# Nanobody design against an FCD domain-containing protein

This site asks a binder to cover greasy side chains on two helical segments while also satisfying a short loop with adjacent, opposite charges and exposed backbone. The target is an FCD domain-containing protein from Bacillota, and the binder is a nanobody, numbered sequentially rather than by an antibody scheme. Every structure and binding effect described here is computed, not measured.

Target sequence: MFKPVKNMKVYEQVVDQIKEMVRVGQIKKGDKLPTERVMAEELQVSRTSIREAMRALEVVGLIESRQGAGNYIREEFDDVLLEPLSIVFMLQNGTNKDIFELREVLELSTIFLSVMRISDEELKKLGELVERFKTSRDEEENVKIDSEFHSIIVKGANNVLITNLLEGVSELVDKFISEGRRAILSDERNRGKLLDFHEKIYLAIKNRDAYSAYKHMQEHFQLIKENI

Starting nanobody: EVQLVESGGGVVQPGGSLRLSCVASRIGVILFLVAWYRQTPGNQRDWLATIHYDGITRYADSVKGRFTVSRDNAKNTVYLQMNSLRPEDTALYYCRDQIRNYWGQGTLVTVSS

The two are predicted to dock like this:
Amino acid sequence: MFKPVKNMKVYEQVVDQIKEMVRVGQIKKGDKLPTERVMAEELQVSRTSIREAMRALEVVGLIESRQGAGNYIREEFDDVLLEPLSIVFMLQNGTNKDIFELREVLELSTIFLSVMRISDEELKKLGELVERFKTSRDEEENVKIDSEFHSIIVKGANNVLITNLLEGVSELVDKFISEGRRAILSDERNRGKLLDFHEKIYLAIKNRDAYSAYKHMQEHFQLIKENI
Amino acid sequence: EVQLVESGGGVVQPGGSLRLSCVASRIGVILFLVAWYRQTPGNQRDWLATIHYDGITRYADSVKGRFTVSRDNAKNTVYLQMNSLRPEDTALYYCRDQIRNYWGQGTLVTVSS
């Protein structure tokens, strides 16, 4: 007895072939793709189908179309997740609590990797941020210090997928929660507590003490939760 | 409840070597991130080395080149190979599961002539 054959749309087949070429190293970031005519001939599909595939790839952020020059694999992917996450968040009636919980779960789990993988150069930058926070009373500067501190820790995990995901989450936080962050930093008691947690997190990471880094980061997020 | 168990401590002459072992007390507990510490009387525990399940290692400057941390994932065991031992290495040595914050009871290493 025959069963229905599952059809793949032509653009999905083009995407699959591009993925395989990436996997085997035939295509790299920044490469120019063949012209639409060449791809249509090689894949034995219409030029319209190739245009649809390129449009789909551009929408998901894998390629960029340069007017008059063709289609290229993108060089950078650090902003690919912001818009999809924002749309899904709004369509599902997400709350600021949902954004914060996502950030907390990801950063707390990531810190175990960061403790092992963070470079000496990144550690030096973390220490400099702690010292700057000790002397700064500028609320805008303190927001930048906090953001940079978390970003360096995330990048210290040395995993491009984790970095890209948490960059998107950080931008989502900025888009929807930025006023709450400033409110926390404007209170001198909270500022003092944040400095203490940042210093404890830094020292734990410097000493390659993953459990303590996790616990101090957890306390840091708990302070934020209490003020939003 | 999981405990860690250190073994391999003892008395050794200066310049000698010891290999310490660390295991979990319960079958099925995988040691993903384990650190070695040592403690002398009246002092805080000093971090020495850390090893991840994937084999990545980090060392304190005080022991780099003399101590080697390693693991046998089939035996779920972490080792600390201590070479060129000095009298100042005399201490109680601990392993620690840095995921769950479990410590062992310690194994004594004495370096004396």

The target's helices present Phe112, Met116, Asn207, Ala210, Tyr211 and Ser212, while the loop carries Arg208 and Asp209. Each variant is built on, and compared with, the best design so far, called the incumbent.

## CDR1 and CDR2 around Met116

Once leucine 33 to serine and arginine 100 to glutamine are introduced, binding is expected to fall sharply. The binder's Leu33 rests against target Met116, whereas its Arg100 only grazes Tyr211. Lost hydrophobic cover is a plausible cause, but the variant has no reliable pose to inspect.

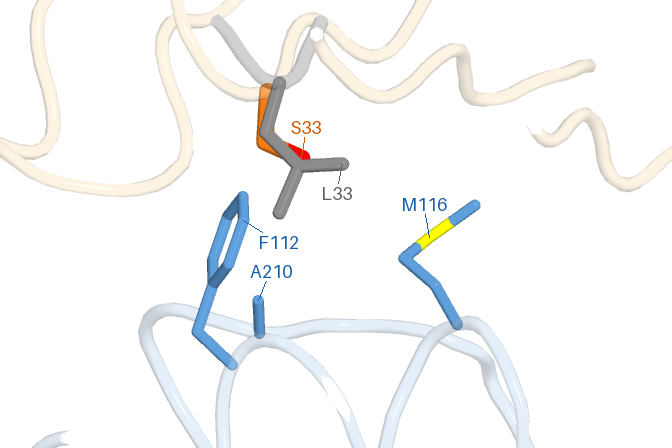
Leucine 33 to serine near target Phe112, Met116 and Ala210, with old side chains gray, new ones orange and target residues blue. In every panel, a dashed line is a polar contact in that particular model; the description keeps to bonds found in a majority of the models.

Per the model, arginine 58 to alanine with asparagine 101 to aspartate leaves affinity about level, so the starting design stays. The binder's Arg58 hydrogen-bonds to the backbone of target Met116 and Ile118, but also lies against the like-charged Arg208. Alanine gives up both the bonds and the repulsion, which may cancel. Asp101 keeps the contact with target Tyr211.

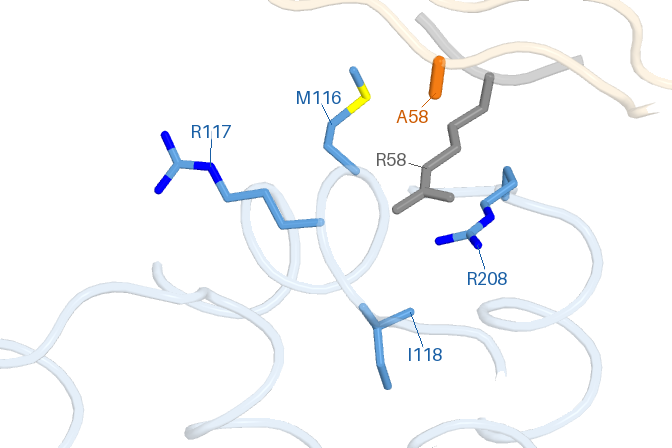
Arginine 58 to alanine near target Met116, Ile118 and Arg208.

Phenylalanine 32 to glutamate with arginine 58 to tyrosine renders the binder more potent in prediction, and this variant becomes the incumbent. Tyr58 keeps a hydrogen bond to the target's Met116 backbone and offers Arg208 a neutral ring, probably a better partner than another cation. The binder's Trp47 and Thr50 gain bonds to the target's Asn207 backbone, while its Asp54 loses a salt bridge to Arg117. Glu32 merely brushes Met116, and its contribution is unresolved.

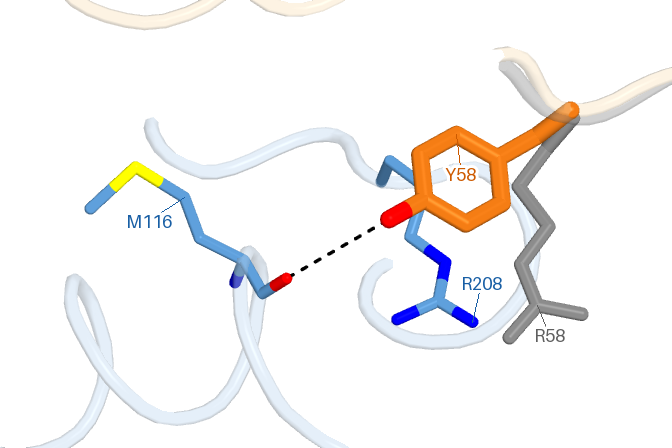
Arginine 58 to tyrosine beside target Met116 and Arg208.

Introduced together, tyrosine 58 to tryptophan and arginine 96 to isoleucine compromise predicted affinity. Trp58 lies against target Met116 and Arg208 without tyrosine's hydrogen bond. Ile96 gives up the salt bridge to target Asp209 and finds no stable replacement. This variant alone cannot separate the two losses.

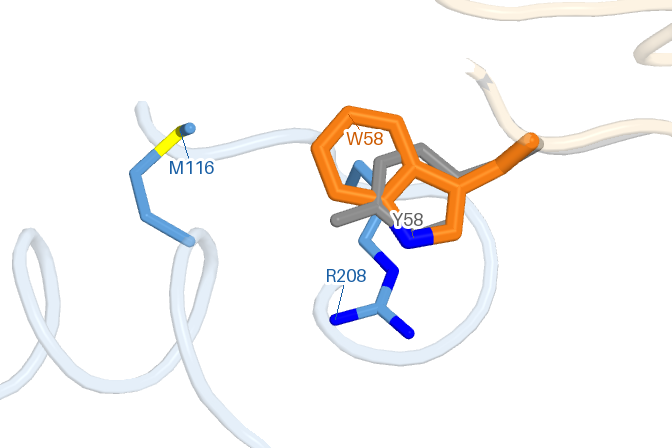
Tyrosine 58 to tryptophan beside target Met116 and Arg208.

## CDR3 along Asp209 to Tyr211

The bottom line on arginine 96 to glutamate, isoleucine 99 to leucine and asparagine 101 to leucine is much poorer predicted binding. No dependable pose emerges. Glu96 would face target Asp209 with the same charge, a likely penalty, though the other substitutions also alter contacts around Ala210 and Tyr211.

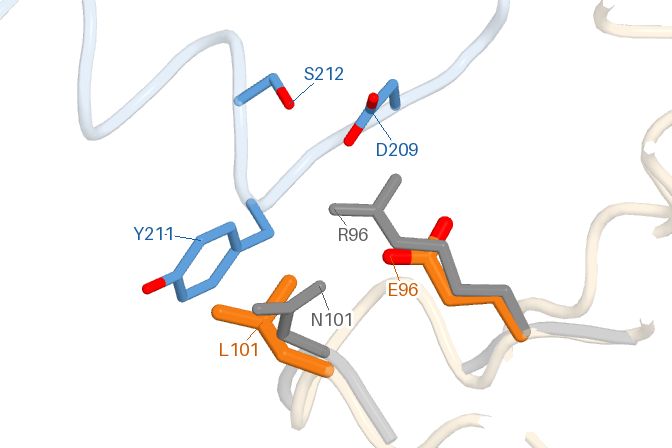
Arginine 96 to glutamate and asparagine 101 to leucine near target Asp209, Tyr211 and Ser212.

With glutamine 98 to leucine and asparagine 101 to alanine, binding is expected to drop steeply. In the incumbent, Gln98 sits against target Asp209 and pairs backbone to backbone with Ala210 and Tyr211, while Asn101 leans on Tyr211. The variant cannot be placed with confidence. Leucine may suit this polar stretch poorly, and alanine offers less surface.

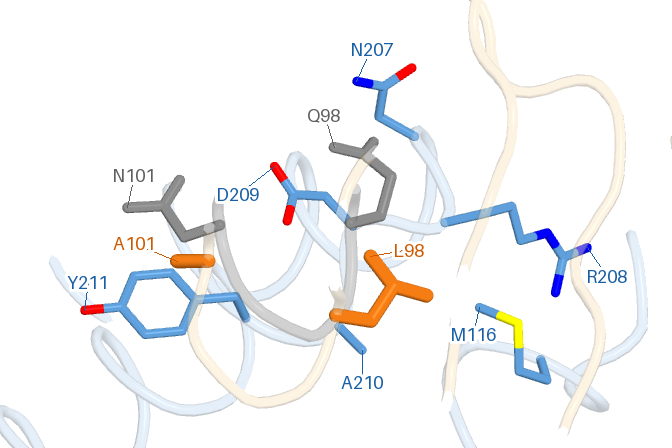
Glutamine 98 to leucine and asparagine 101 to alanine along target Asn207 to Tyr211.

## Position 58, between Met116 and Arg208

Per the model, tyrosine 58 to asparagine probably lowers affinity. Asn58 still meets target Arg208 but loses the bond to Met116. The binder's Trp47 and Thr50 release Asn207 and return to their starting partners, Arg208 and Met116. A small amide seems unable to span the site as the ring does.

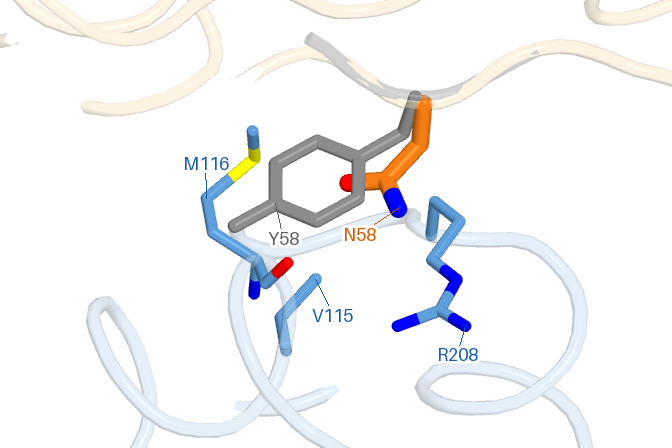
Tyrosine 58 to asparagine near target Val115, Met116 and Arg208.

Tyrosine 58 to tryptophan alone makes the binder a stronger predicted partner, and it becomes the incumbent. The indole covers both target Met116 and Arg208, and the binder's Arg96 gains a hydrogen bond to Ser212. Broad aromatic contact apparently outweighs tyrosine's hydrogen bond. This result also points to isoleucine 96 as the liability in the earlier pairing.

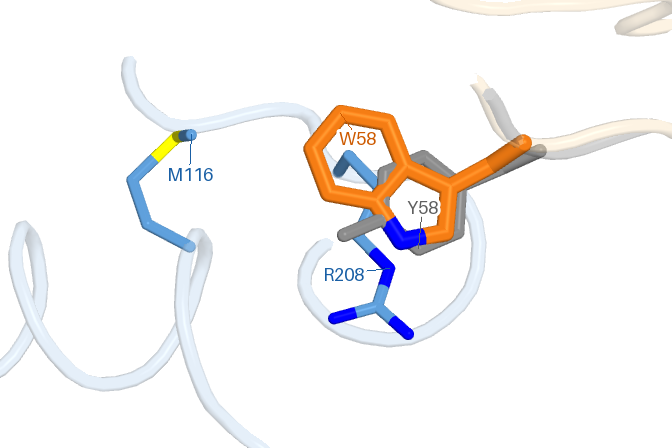
Tyrosine 58 to tryptophan against target Met116 and Arg208.

Introduced together, glycine 55 to aspartate, tryptophan 58 to arginine and isoleucine 99 to tyrosine reduce modelled affinity. Asp55 makes no lasting contact, and Tyr99 reaches target Phe112. Arg58 bonds to the Met116 backbone but again crowds Arg208 with positive charge. The binder's Asp54 regains its salt bridge, while Trp47 and Thr50 lose their bonds to Asn207. This reversion toward the starting arrangement may explain the decline.

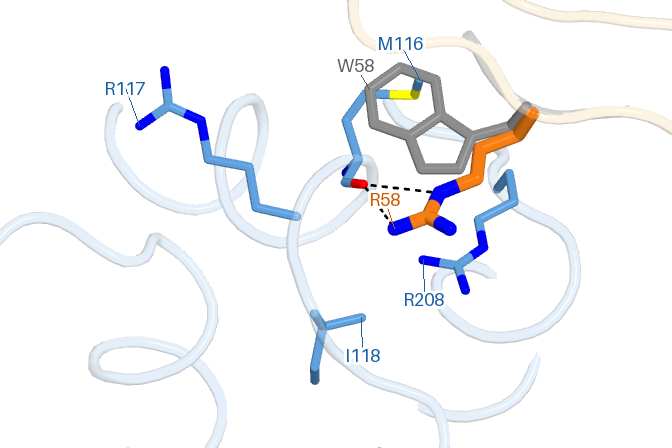
Tryptophan 58 to arginine near target Met116, Ile118 and Arg208.

## The Asn207 loop region and the Phe112–Met116 patch

For threonine 50 to glutamine, arginine 96 to lysine and isoleucine 99 to lysine, the verdict is far poorer predicted binding, with no trustworthy pose. Gln50 lengthens a residue that fits against target Asn207 and Arg208. Lys96 keeps the charge but may not engage both Asp209 and Ser212, and Lys99 brings charge near a hydrophobic surface. Any of these could be responsible.

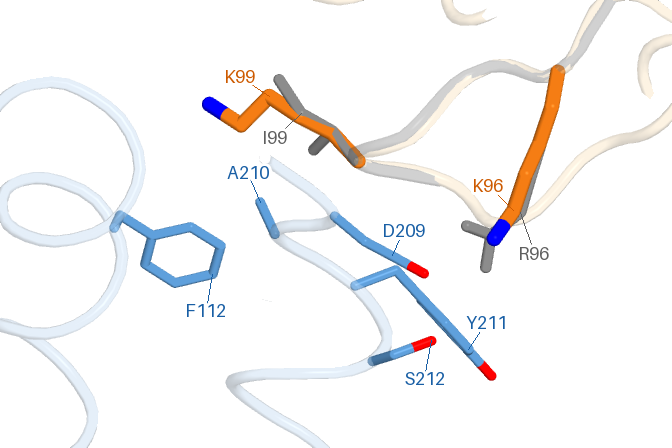
Arginine 96 and isoleucine 99, each to lysine, near target Phe112, Asp209 and Ser212.

Once leucine 33 to phenylalanine is made, binding is expected to decrease greatly. Phe33 still contacts target Met116, and CDR3 gains contacts with Ala210 and Phe112. However, the binder's Thr50 and Gln98 lose their bonds to Asn207, and its Arg96 loses the bond to Ser212. The bulkier ring probably shifts the binder out of its fit.

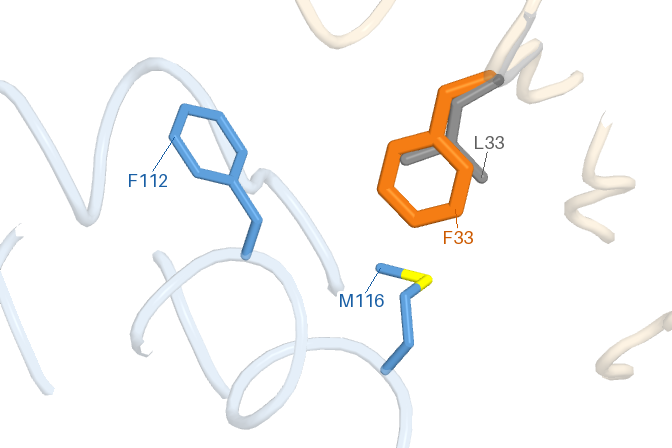
Leucine 33 to phenylalanine beside target Phe112 and Met116.

Per the model, glutamine 98 to asparagine, isoleucine 99 to leucine and arginine 100 to tyrosine together boost affinity, giving a new incumbent. The shorter Asn98 bonds to the backbone of target Arg208 instead of Asn207 and preserves the pairing with Ala210 and Tyr211. Leu99 settles against Phe112, where isoleucine only skimmed Ala210 and Tyr211. Tyr100, like the arginine, hardly reaches Tyr211. Closer polar and hydrophobic fit may both help, but no substitution is isolated.

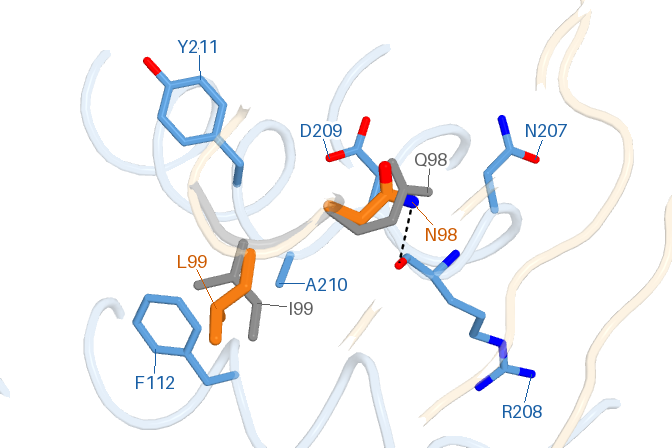
Glutamine 98 to asparagine and isoleucine 99 to leucine near target Phe112, Arg208 and Tyr211.

Leucine 33 to arginine, threonine 50 to phenylalanine and asparagine 98 to threonine render the binder far less potent in prediction, and its placement is uncertain. Arg33 would put charge against target Met116, Phe50 lacks a hydroxyl for Asn207, and the branched Thr98 may fit the loop poorly.

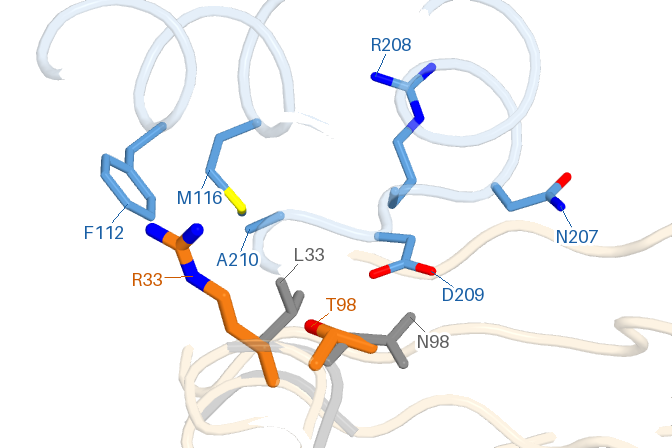
Leucine 33 to arginine and asparagine 98 to threonine near target Met116, Arg208 and Asp209.

Introduced together, arginine 96 to threonine, asparagine 98 to arginine and asparagine 101 to proline severely compromise predicted affinity. No convincing pose remains. Thr96 cannot form a salt bridge with target Asp209, Arg98 could repel Arg208, and Pro101 may distort CDR3 beside Tyr211.

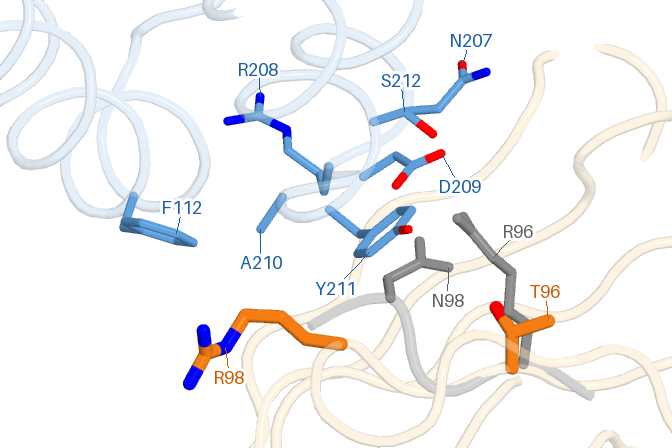
Arginine 96 to threonine and asparagine 98 to arginine near target Arg208, Asp209 and Ser212.

The bottom line on leucine 33 to methionine, histidine 52 to leucine and tryptophan 58 to arginine is much weaker predicted binding. All three positions still touch target Met116, and Met33 adds Ala210. Arg58 gains a salt bridge to Asp120 and a bond to the Ile118 backbone, yet again faces Arg208. The binder's Thr50, Arg96 and Asn98 lose bonds to Asn207, Ser212 and Ala210, respectively, which probably outweighs those gains.

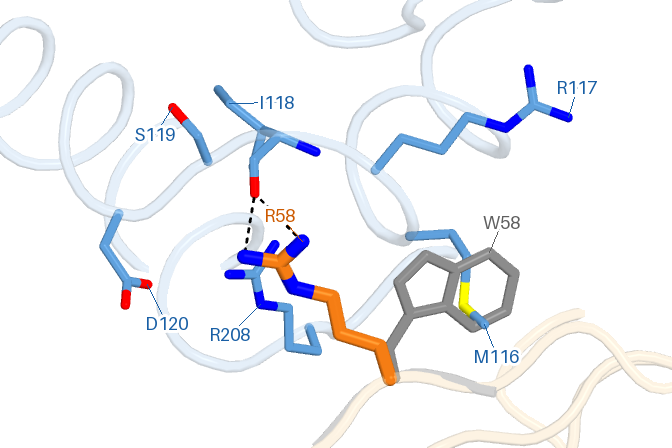
Tryptophan 58 to arginine near target Met116, Ile118, Asp120 and Arg208.

## What the site favors

The best design carries Glu32, Trp58, Asn98, Leu99 and Tyr100. Its predicted binding is far better than that of the start, with moderate confidence in the modelled interface.

Final nanobody: EVQLVESGGGVVQPGGSLRLSCVASRIGVILELVAWYRQTPGNQRDWLATIHYDGITWYADSVKGRFTVSRDNAKNTVYLQMNSLRPEDTALYYCRDNLYNYWGQGTLVTVSS

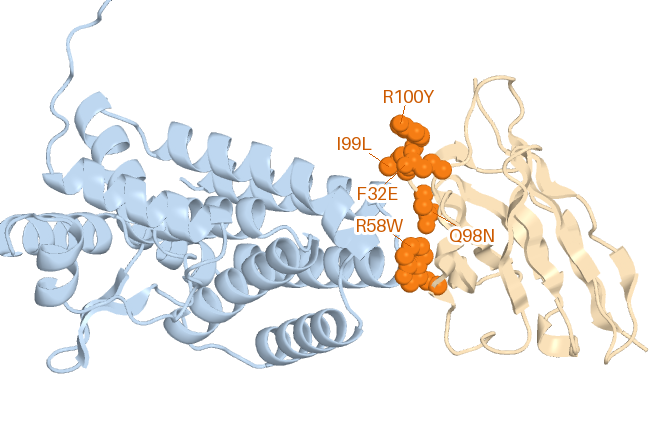
The final complex, with the target pale blue, the binder pale orange and substituted side chains as orange spheres.

The predictions favor a large aromatic at binder position 58, spanning target Met116 and Arg208, and a leucine at 33 that joins His52 in covering Met116. They favor Arg96 for target Asp209 and Ser212, with Trp47 and Thr50 holding the Asn207 backbone. On evidence from combined substitutions only, they also favor a polar amide at 98 along the loop and leucine at 99 against Phe112.

The clearest things to avoid are phenylalanine at 33, asparagine at 58 and loss of the positive charge at 96. Arginine at 58 also looks unfavorable, since the extra salt bridges that accompany it never yield a better predicted binder.